Client: How does a binder grip a surface where acidic side chains, which are costly to strip of water, lie among hydrophobic ones? My site is on a bacterial DNA polymerase beta domain-containing protein.

The target is: MNEFGLSNTVMTKLETVFRRHPEVESVQIYGSRAMGSYREGSDIDLVLKGDISIHQLSDIIDEIDELLLPYMFDISVYDHIENTGLLEHIHRVGKQFLPTEHTSSISANH

The starting nanobody is: DVQLVESGGGLVQPGGSLRLSCAASESTFSGYDMAWYRQGPGEQRELVAVITRYGITHYADSVKGRFTISRDNAKNMVYLLMSNLRPEDTAVYYCNRIKGGPWGQGTQVTVSS

This is the structural model for those sequences.
Amino acid sequence: MNEFGLSNTVMTKLETVFRRHPEVESVQIYGSRAMGSYREGSDIDLVLKGDISIHQLSDIIDEIDELLLPYMFDISVYDHIENTGLLEHIHRVGKQFLPTEHTSSISANH
Amino acid sequence: DVQLVESGGGLVQPGGSLRLSCAASESTFSGYDMAWYRQGPGEQRELVAVITRYGITHYADSVKGRFTISRDNAKNMVYLLMSNLRPEDTAVYYCNRIKGGPWGQGTQVTVSS
């Protein structure tokens, strides 16, 4: 279990999805799992950075759903957020969700 | 029994406005991202707008600046305010959650002079 309450198996499955989407430059987690105040049933709140279309966002959501993980995901695109309270929350508590040091390896495969 | 009911469609002239409504059951609505889709004759259903449970909105390029999605969590309602309508916006409009199950009947929007 990592600091967000997610197993290495769950994290590996999620990383595999995002590896297929080079338009996603980074993924941050926010909300209760980022703050360490989560419960077993807490959602996974992700914000994606990059030039990501609504079609690409929908594909990512669908691919994550196909993993059949026992979690609810809230996935949004950072650049589309206009709510200042949410932006302040993400800036305050948001954490890198996937290791950036693996991006060069991902890029070499595509 | 019925989990999604779309309404507010109709015939409107180019440049006109319509406000679509979607009544959802609590089990379909609560805690989910909601979306509007549309389907023209012989076409695949396409995603038009998304609103997350936190109220973050996303739009297809074809409707940015003209359509506004919103939600009322107390009433389990989703809305689509459409302005500056064009003939290419003619379609049956559906609401659902992003990974949703059964579809409602939809509401027909026809943009014609």
């Amino acid at each position: 279990m990592n600091e967000f309450g997610l197993s290495n198996t769950v994290m590996t499955k999620l990383e595999t999805v995002f590896r297929r989407h080079p338009e996603v430059e980074s993924v941050q987690i926010y909300g209760s799992r980022a703050m360490g105040s989560y419960r077993e049933g807490s959602d996974i709140d992700l914000v994606l950075k990059g030039d990501i279309s609504i079609h690409q966002l929908s594909d990512i959501i669908d691919e994550i759903d196909e993993l059949l993980l026992p979690y609810m995901f809230d996935i949004s695109v950072y650049d589309h957020i206009e709510n200042t309270g949410l932006l302040e929350h993400i800036h305050r508590v948001g954490k890198q969700f996937l290791p950036t040091e693996h991006t060069s390896s991902i890029s070499a495969n595509h | 029994d019925v989990q999604l009911v779309e309404s507010g469609g109709g015939l409107v002239q180019p440049g006109g406005s319509l406000r679509l409504s979607c009544a959802a059951s609590e089990s379909t609505f609560s805690g989910y991202d909601m979306a509007w889709y549309r389907q023209g004759p012989g076409e695949q259903r396409e995603l038009v707008a998304v609103i997350t449970r936190y109220g973050i909105t996303h739009y297809a390029d074809s409707v940015k600046g003209r359509f506004t999605i919103s939600r009322d969590n107390a009433k389990n309602m989703v809305y689509l305010l459409m302005s500056n309508l064009r003939p290419e916006d003619t379609a049956v409009y559906y609401c659902n959650r992003i990974k949703g199950g059964p579809w409602g009947q939809g509401t027909q929007v026809t943009v014609s002079s």

Consultant: Every structure and binding effect we discuss is inferred by computation, not observed. Numbering runs sequentially along each chain, without an antibody scheme.

Client: The starting nanobody is our parent sequence, then. What does Ile56Trp in CDR2 do?

Consultant: Computed binding goes down sharply. Ile56 rests against the target's Ser76, Ile81 and Leu86, whereas the tryptophan variant has no reliably predicted binding position. The bulky ring may be hard to accommodate in this sequence, but there are no new contacts to judge by.

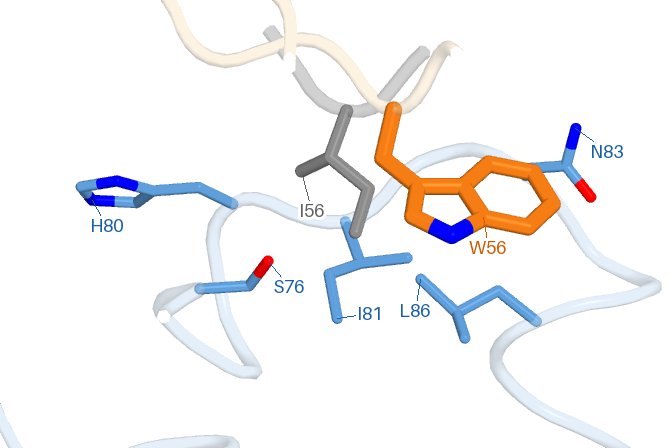
Ile56Trp is shown near target Ser76, Ile81 and Leu86, with the old side chain gray, the new one orange and target residues blue. Throughout, dashed lines are the polar contacts of just the one model drawn; only those that persist from model to model count as bonds in the text.

Client: And Tyr54Arg/Ile56Trp, both in CDR2?

Consultant: Predicted affinity rises, and the pair enters the parent sequence. Tyr54 simply lies against target Asp74. Arginine keeps that contact, hydrogen-bonds to Asp74 through its backbone and forms salt bridges with target Asp43 and Asp45. Trp56 now settles against target Asn83 and Leu86. Elsewhere, the binder's Arg53 gains a hydrogen bond to the backbone of target Phe73, and its Asp33 no longer sits near the like charge of Asp74. Since tryptophan alone is predicted to be damaging, arginine makes the difference, probably by anchoring the loop to the acidic cluster.

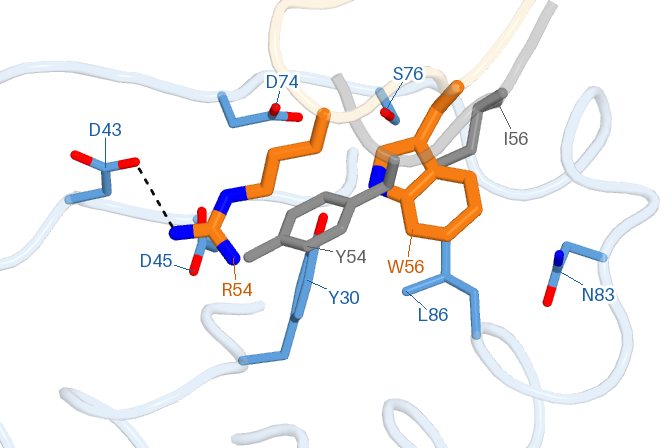
Tyr54Arg/Ile56Trp is shown with target Asp43, Asp45, Asp74, Asn83 and Leu86.

Client: What about the neighboring edit Arg53Thr?

Consultant: It is predicted to bind more weakly. Arg53 makes a salt bridge with target Asp43, leans on Met72 and bonds to the Phe73 backbone. Threonine offers a hydrogen bond to Asp74 instead, apparently too little to replace arginine's charge and reach.

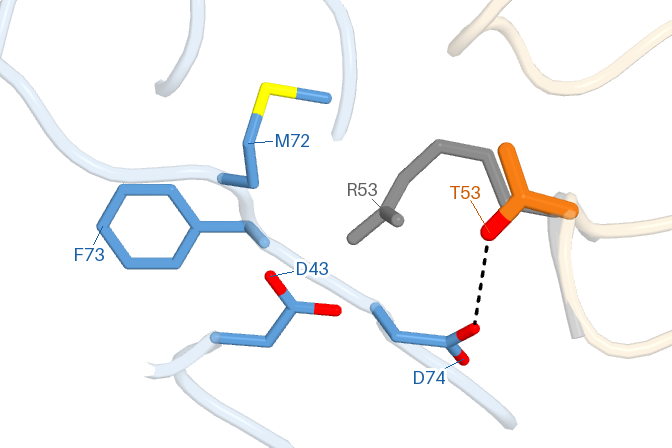
Arg53Thr is shown with target Asp43, Met72, Phe73 and Asp74.

Client: How does the round with Thr52Phe/Tyr59Phe in CDR2 go?

Consultant: Predicted affinity falls steeply. In the parent sequence, Thr52 hydrogen-bonds to target Asp74 and Tyr59 grazes target Ile54. The variant cannot be placed with confidence. Replacing a small hydrogen-bond donor with a large ring is a plausible cause, but the two edits are not separated.

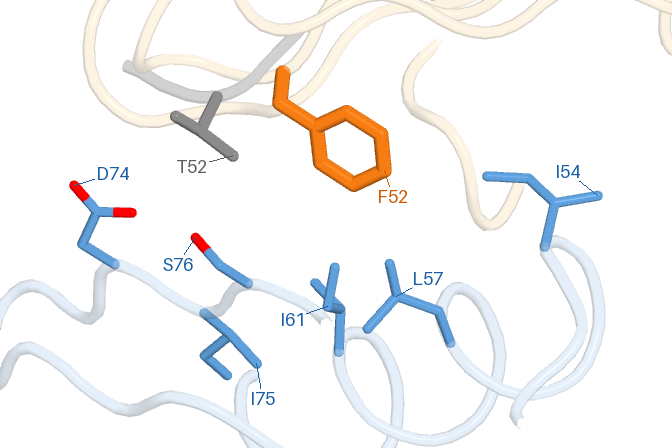
Thr52Phe is shown with target Ile61, Asp74, Ile75 and Ser76.

Client: And Thr52Met alone?

Consultant: That is predicted to destabilize the complex. Methionine gives up the hydrogen bond to target Asp74 and only brushes Ile61 and Ile75, while the binder's Leu47 and Arg53 lose packing contacts. A small hydroxyl side chain seems better suited here.

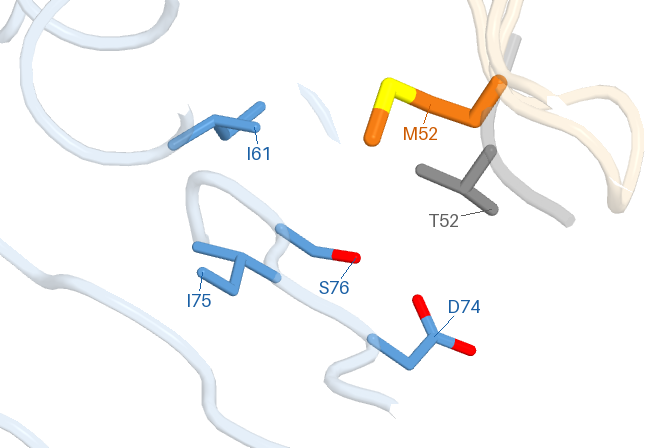
Thr52Met is shown with target Ile61, Asp74 and Ile75.

Client: What happens with Val50Ala in CDR2?

Consultant: Computed binding goes down a long way. Val50 sits against target Ile54, on a helix, and with alanine no dependable arrangement emerges. Trimming the side chain may leave a gap in this hydrophobic contact.

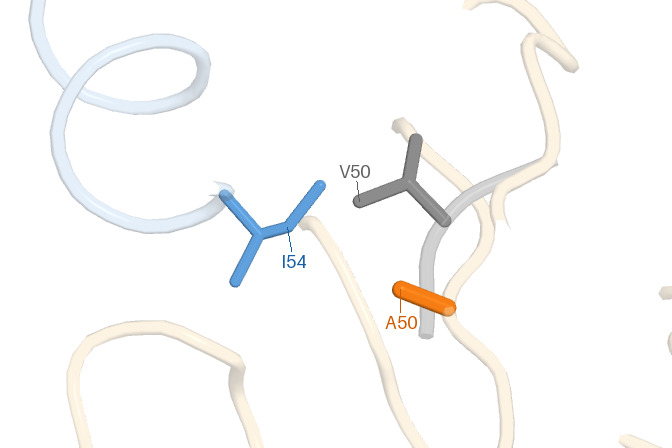
Val50Ala is shown beside target Ile54.

Client: And Gly31Tyr in CDR1?

Consultant: It is predicted to be tolerated, with no clear gain, so glycine stays. Tyrosine turns a glancing contact with target Met72 into a fuller one, but added contact need not mean added affinity.

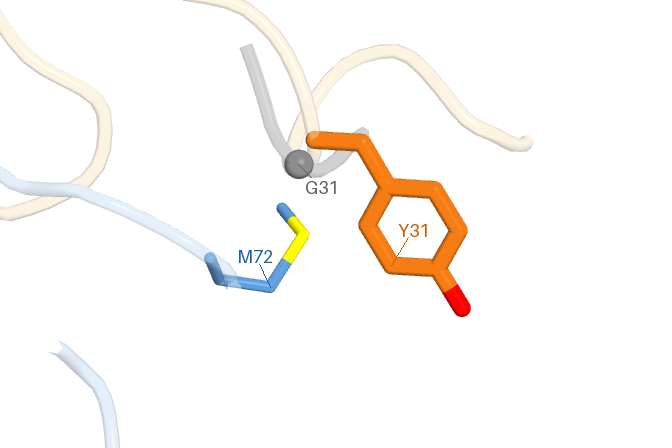
Gly31Tyr is shown beside target Met72.

Client: What does Arg53Tyr do?

Consultant: Predicted affinity falls. Tyrosine hydrogen-bonds to target Asp43 and lies against Asp74, but the salt bridge and the contacts with Met72 and Phe73 go. A neutral hydrogen bond seems a poor substitute for a charge pair here.

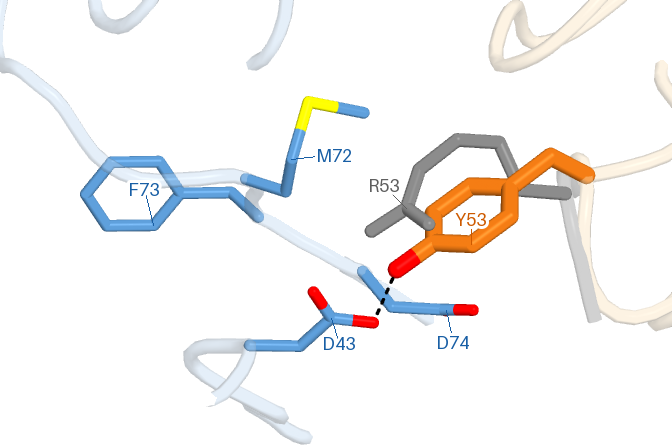
Arg53Tyr is shown with target Asp43, Met72, Phe73 and Asp74.

Client: How about Asp33Pro in CDR1?

Consultant: This edit is predicted to be advantageous and joins the parent sequence. Aspartate hardly reaches target Ile61, whereas proline's nonpolar ring nestles against it. Removing a negative charge facing an acidic target may also help. The gain comes even though the binder's Arg53 loses its bond to the backbone of target Phe73.

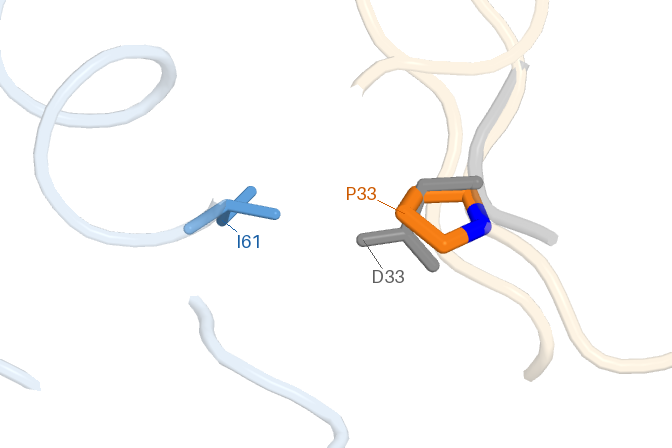
Asp33Pro is shown beside target Ile61.

Client: And Trp56Leu?

Consultant: Computed binding is about level, so tryptophan remains. Leucine keeps the contact with target Leu86 and trades Asn83 for Ser76, while the binder's Lys99 picks up target Glu66. With Arg54 present, either hydrophobic side chain appears to serve.

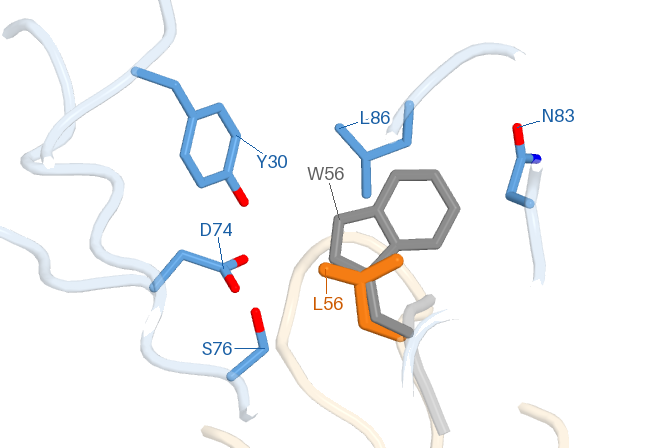
Trp56Leu is shown with target Ser76, Asn83 and Leu86.

Client: What comes of Thr57Ser in CDR2?

Consultant: It is predicted to bind more tightly and is carried forward. Both residues merely skim target His80. The binder's neighboring His58, however, switches its hydrogen bond from His80 to the backbone of target Val77, so the benefit may come from a subtle adjustment of the loop.

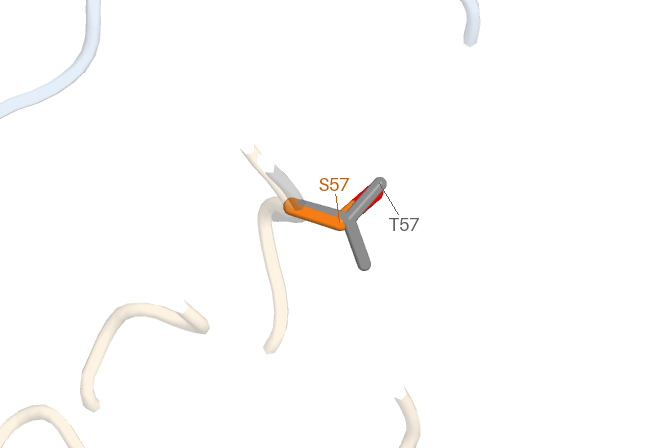
Thr57Ser is shown with no target residue close enough to draw.

Client: And Gly101Thr in CDR3?

Consultant: Predicted affinity is essentially unchanged, and the edit is left behind. Neither residue makes lasting contact with the target.

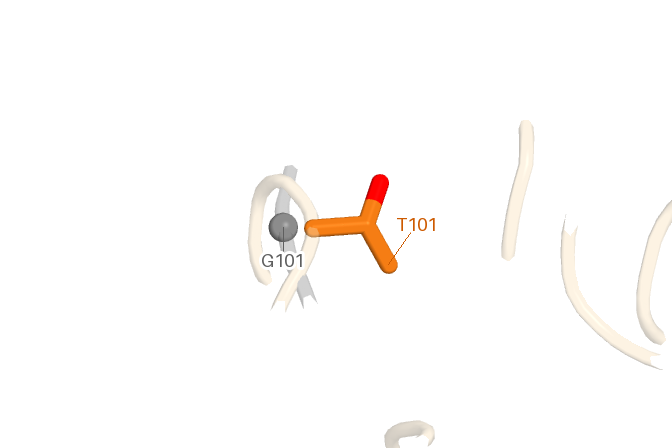
Gly101Thr is shown with no target residue in drawing range.

Client: What about the round with Pro33Tyr/Tyr59Phe?

Consultant: Together they are predicted to be damaging. Tyr33 keeps the contact with target Ile61, adds Asp74 and hydrogen-bonds to the backbones of Phe73 and Ile75. Binder position 59 stays at the fringe of target Ile54 and His80, while His58 switches back from Val77 to His80. The added contacts do not explain the decline, and neither edit can be blamed alone.

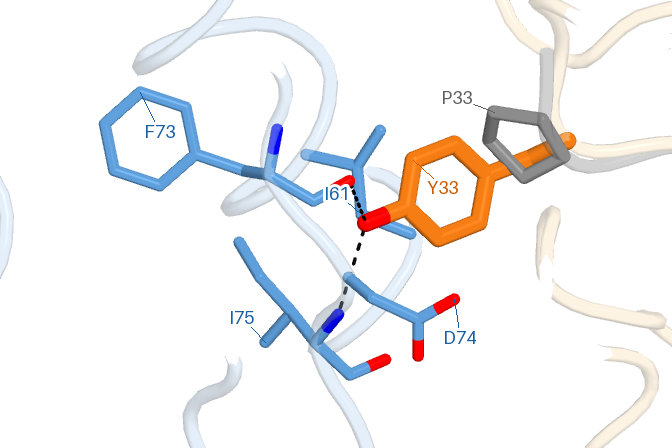
Pro33Tyr is shown with target Ile61, Phe73, Asp74 and Ile75.

Client: What does Arg54Ile do?

Consultant: It is predicted to destabilize the complex severely. Isoleucine retains the packing and backbone hydrogen bond with target Asp74 but loses the salt bridges to Asp43 and Asp45. That points to charge pairing as arginine's main contribution.

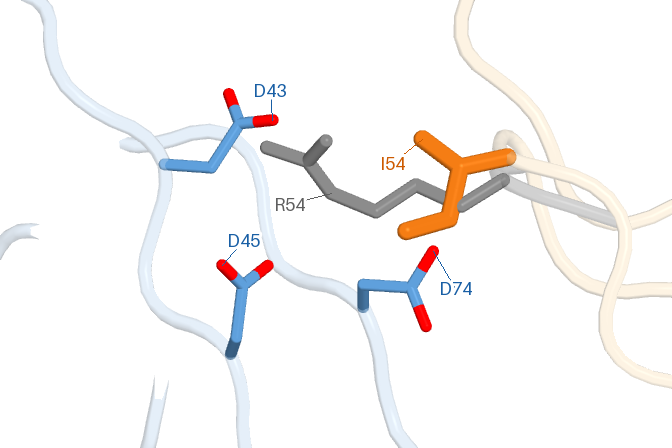
Arg54Ile is shown with target Asp43, Asp45 and Asp74.

Client: And Arg53Leu?

Consultant: Computed binding goes down. Leucine cannot form the salt bridge with target Asp43 and only grazes Met72 and Asp74. The binder's His58 also loses its bond to target Val77. Small polar, aromatic and aliphatic replacements all fall short, suggesting that the positive charge matters.

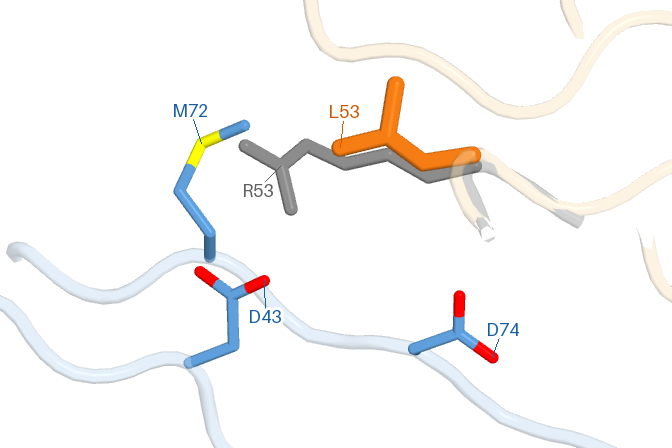
Arg53Leu is shown with target Asp43, Met72 and Asp74.

Client: How does Ser57Pro fare?

Consultant: Computed binding goes up, and proline enters the parent sequence. Like serine, it scarcely meets target His80. The binder's framework residue Ala60 takes over the packing against target Ile54 from Val50 and His58. Proline may favor a useful backbone shape, though its own contacts do not explain the gain.

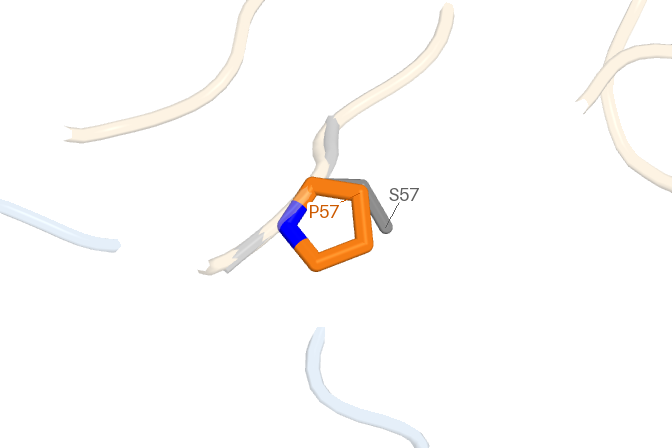
Ser57Pro is shown with no target residue near enough to include.

Client: Which design is best overall?

Consultant: The one carrying Asp33Pro/Tyr54Arg/Ile56Trp/Thr57Pro. It is predicted to bind far more tightly than the start, with a confidently modelled interface.

Its sequence is: DVQLVESGGGLVQPGGSLRLSCAASESTFSGYPMAWYRQGPGEQRELVAVITRRGWPHYADSVKGRFTISRDNAKNMVYLLMSNLRPEDTAVYYCNRIKGGPWGQGTQVTVSS

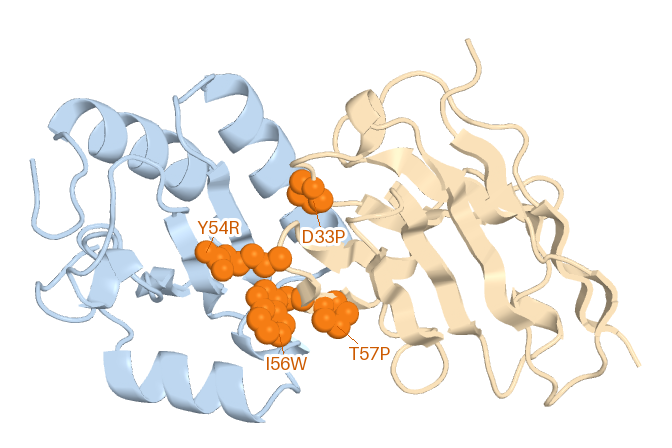
The final complex is shown with the target pale blue, the binder pale orange and side chains that differ from the start as orange spheres.

Client: So what does this target want from a binder?

Consultant: The predictions favor a CDR2 that meets the acidic cluster with long, positive side chains: Arg54 for target Asp43 and Asp45, and Arg53 for Asp43. Beside them, small, polar Thr52 bonds to target Asp74, and His58 to the backbone of target Val77.

Around that center they favor nonpolar contacts, with Pro33 on target Ile61, tryptophan or leucine at 56 on target Leu86, and Leu47 and Ala60 on target Ile54. Proline is preferred at 57, perhaps for its shape. They argue against neutral replacements for either arginine, bulky hydrophobic residues at 52, shrinking Val50 to alanine, and introducing Trp56 without Arg54.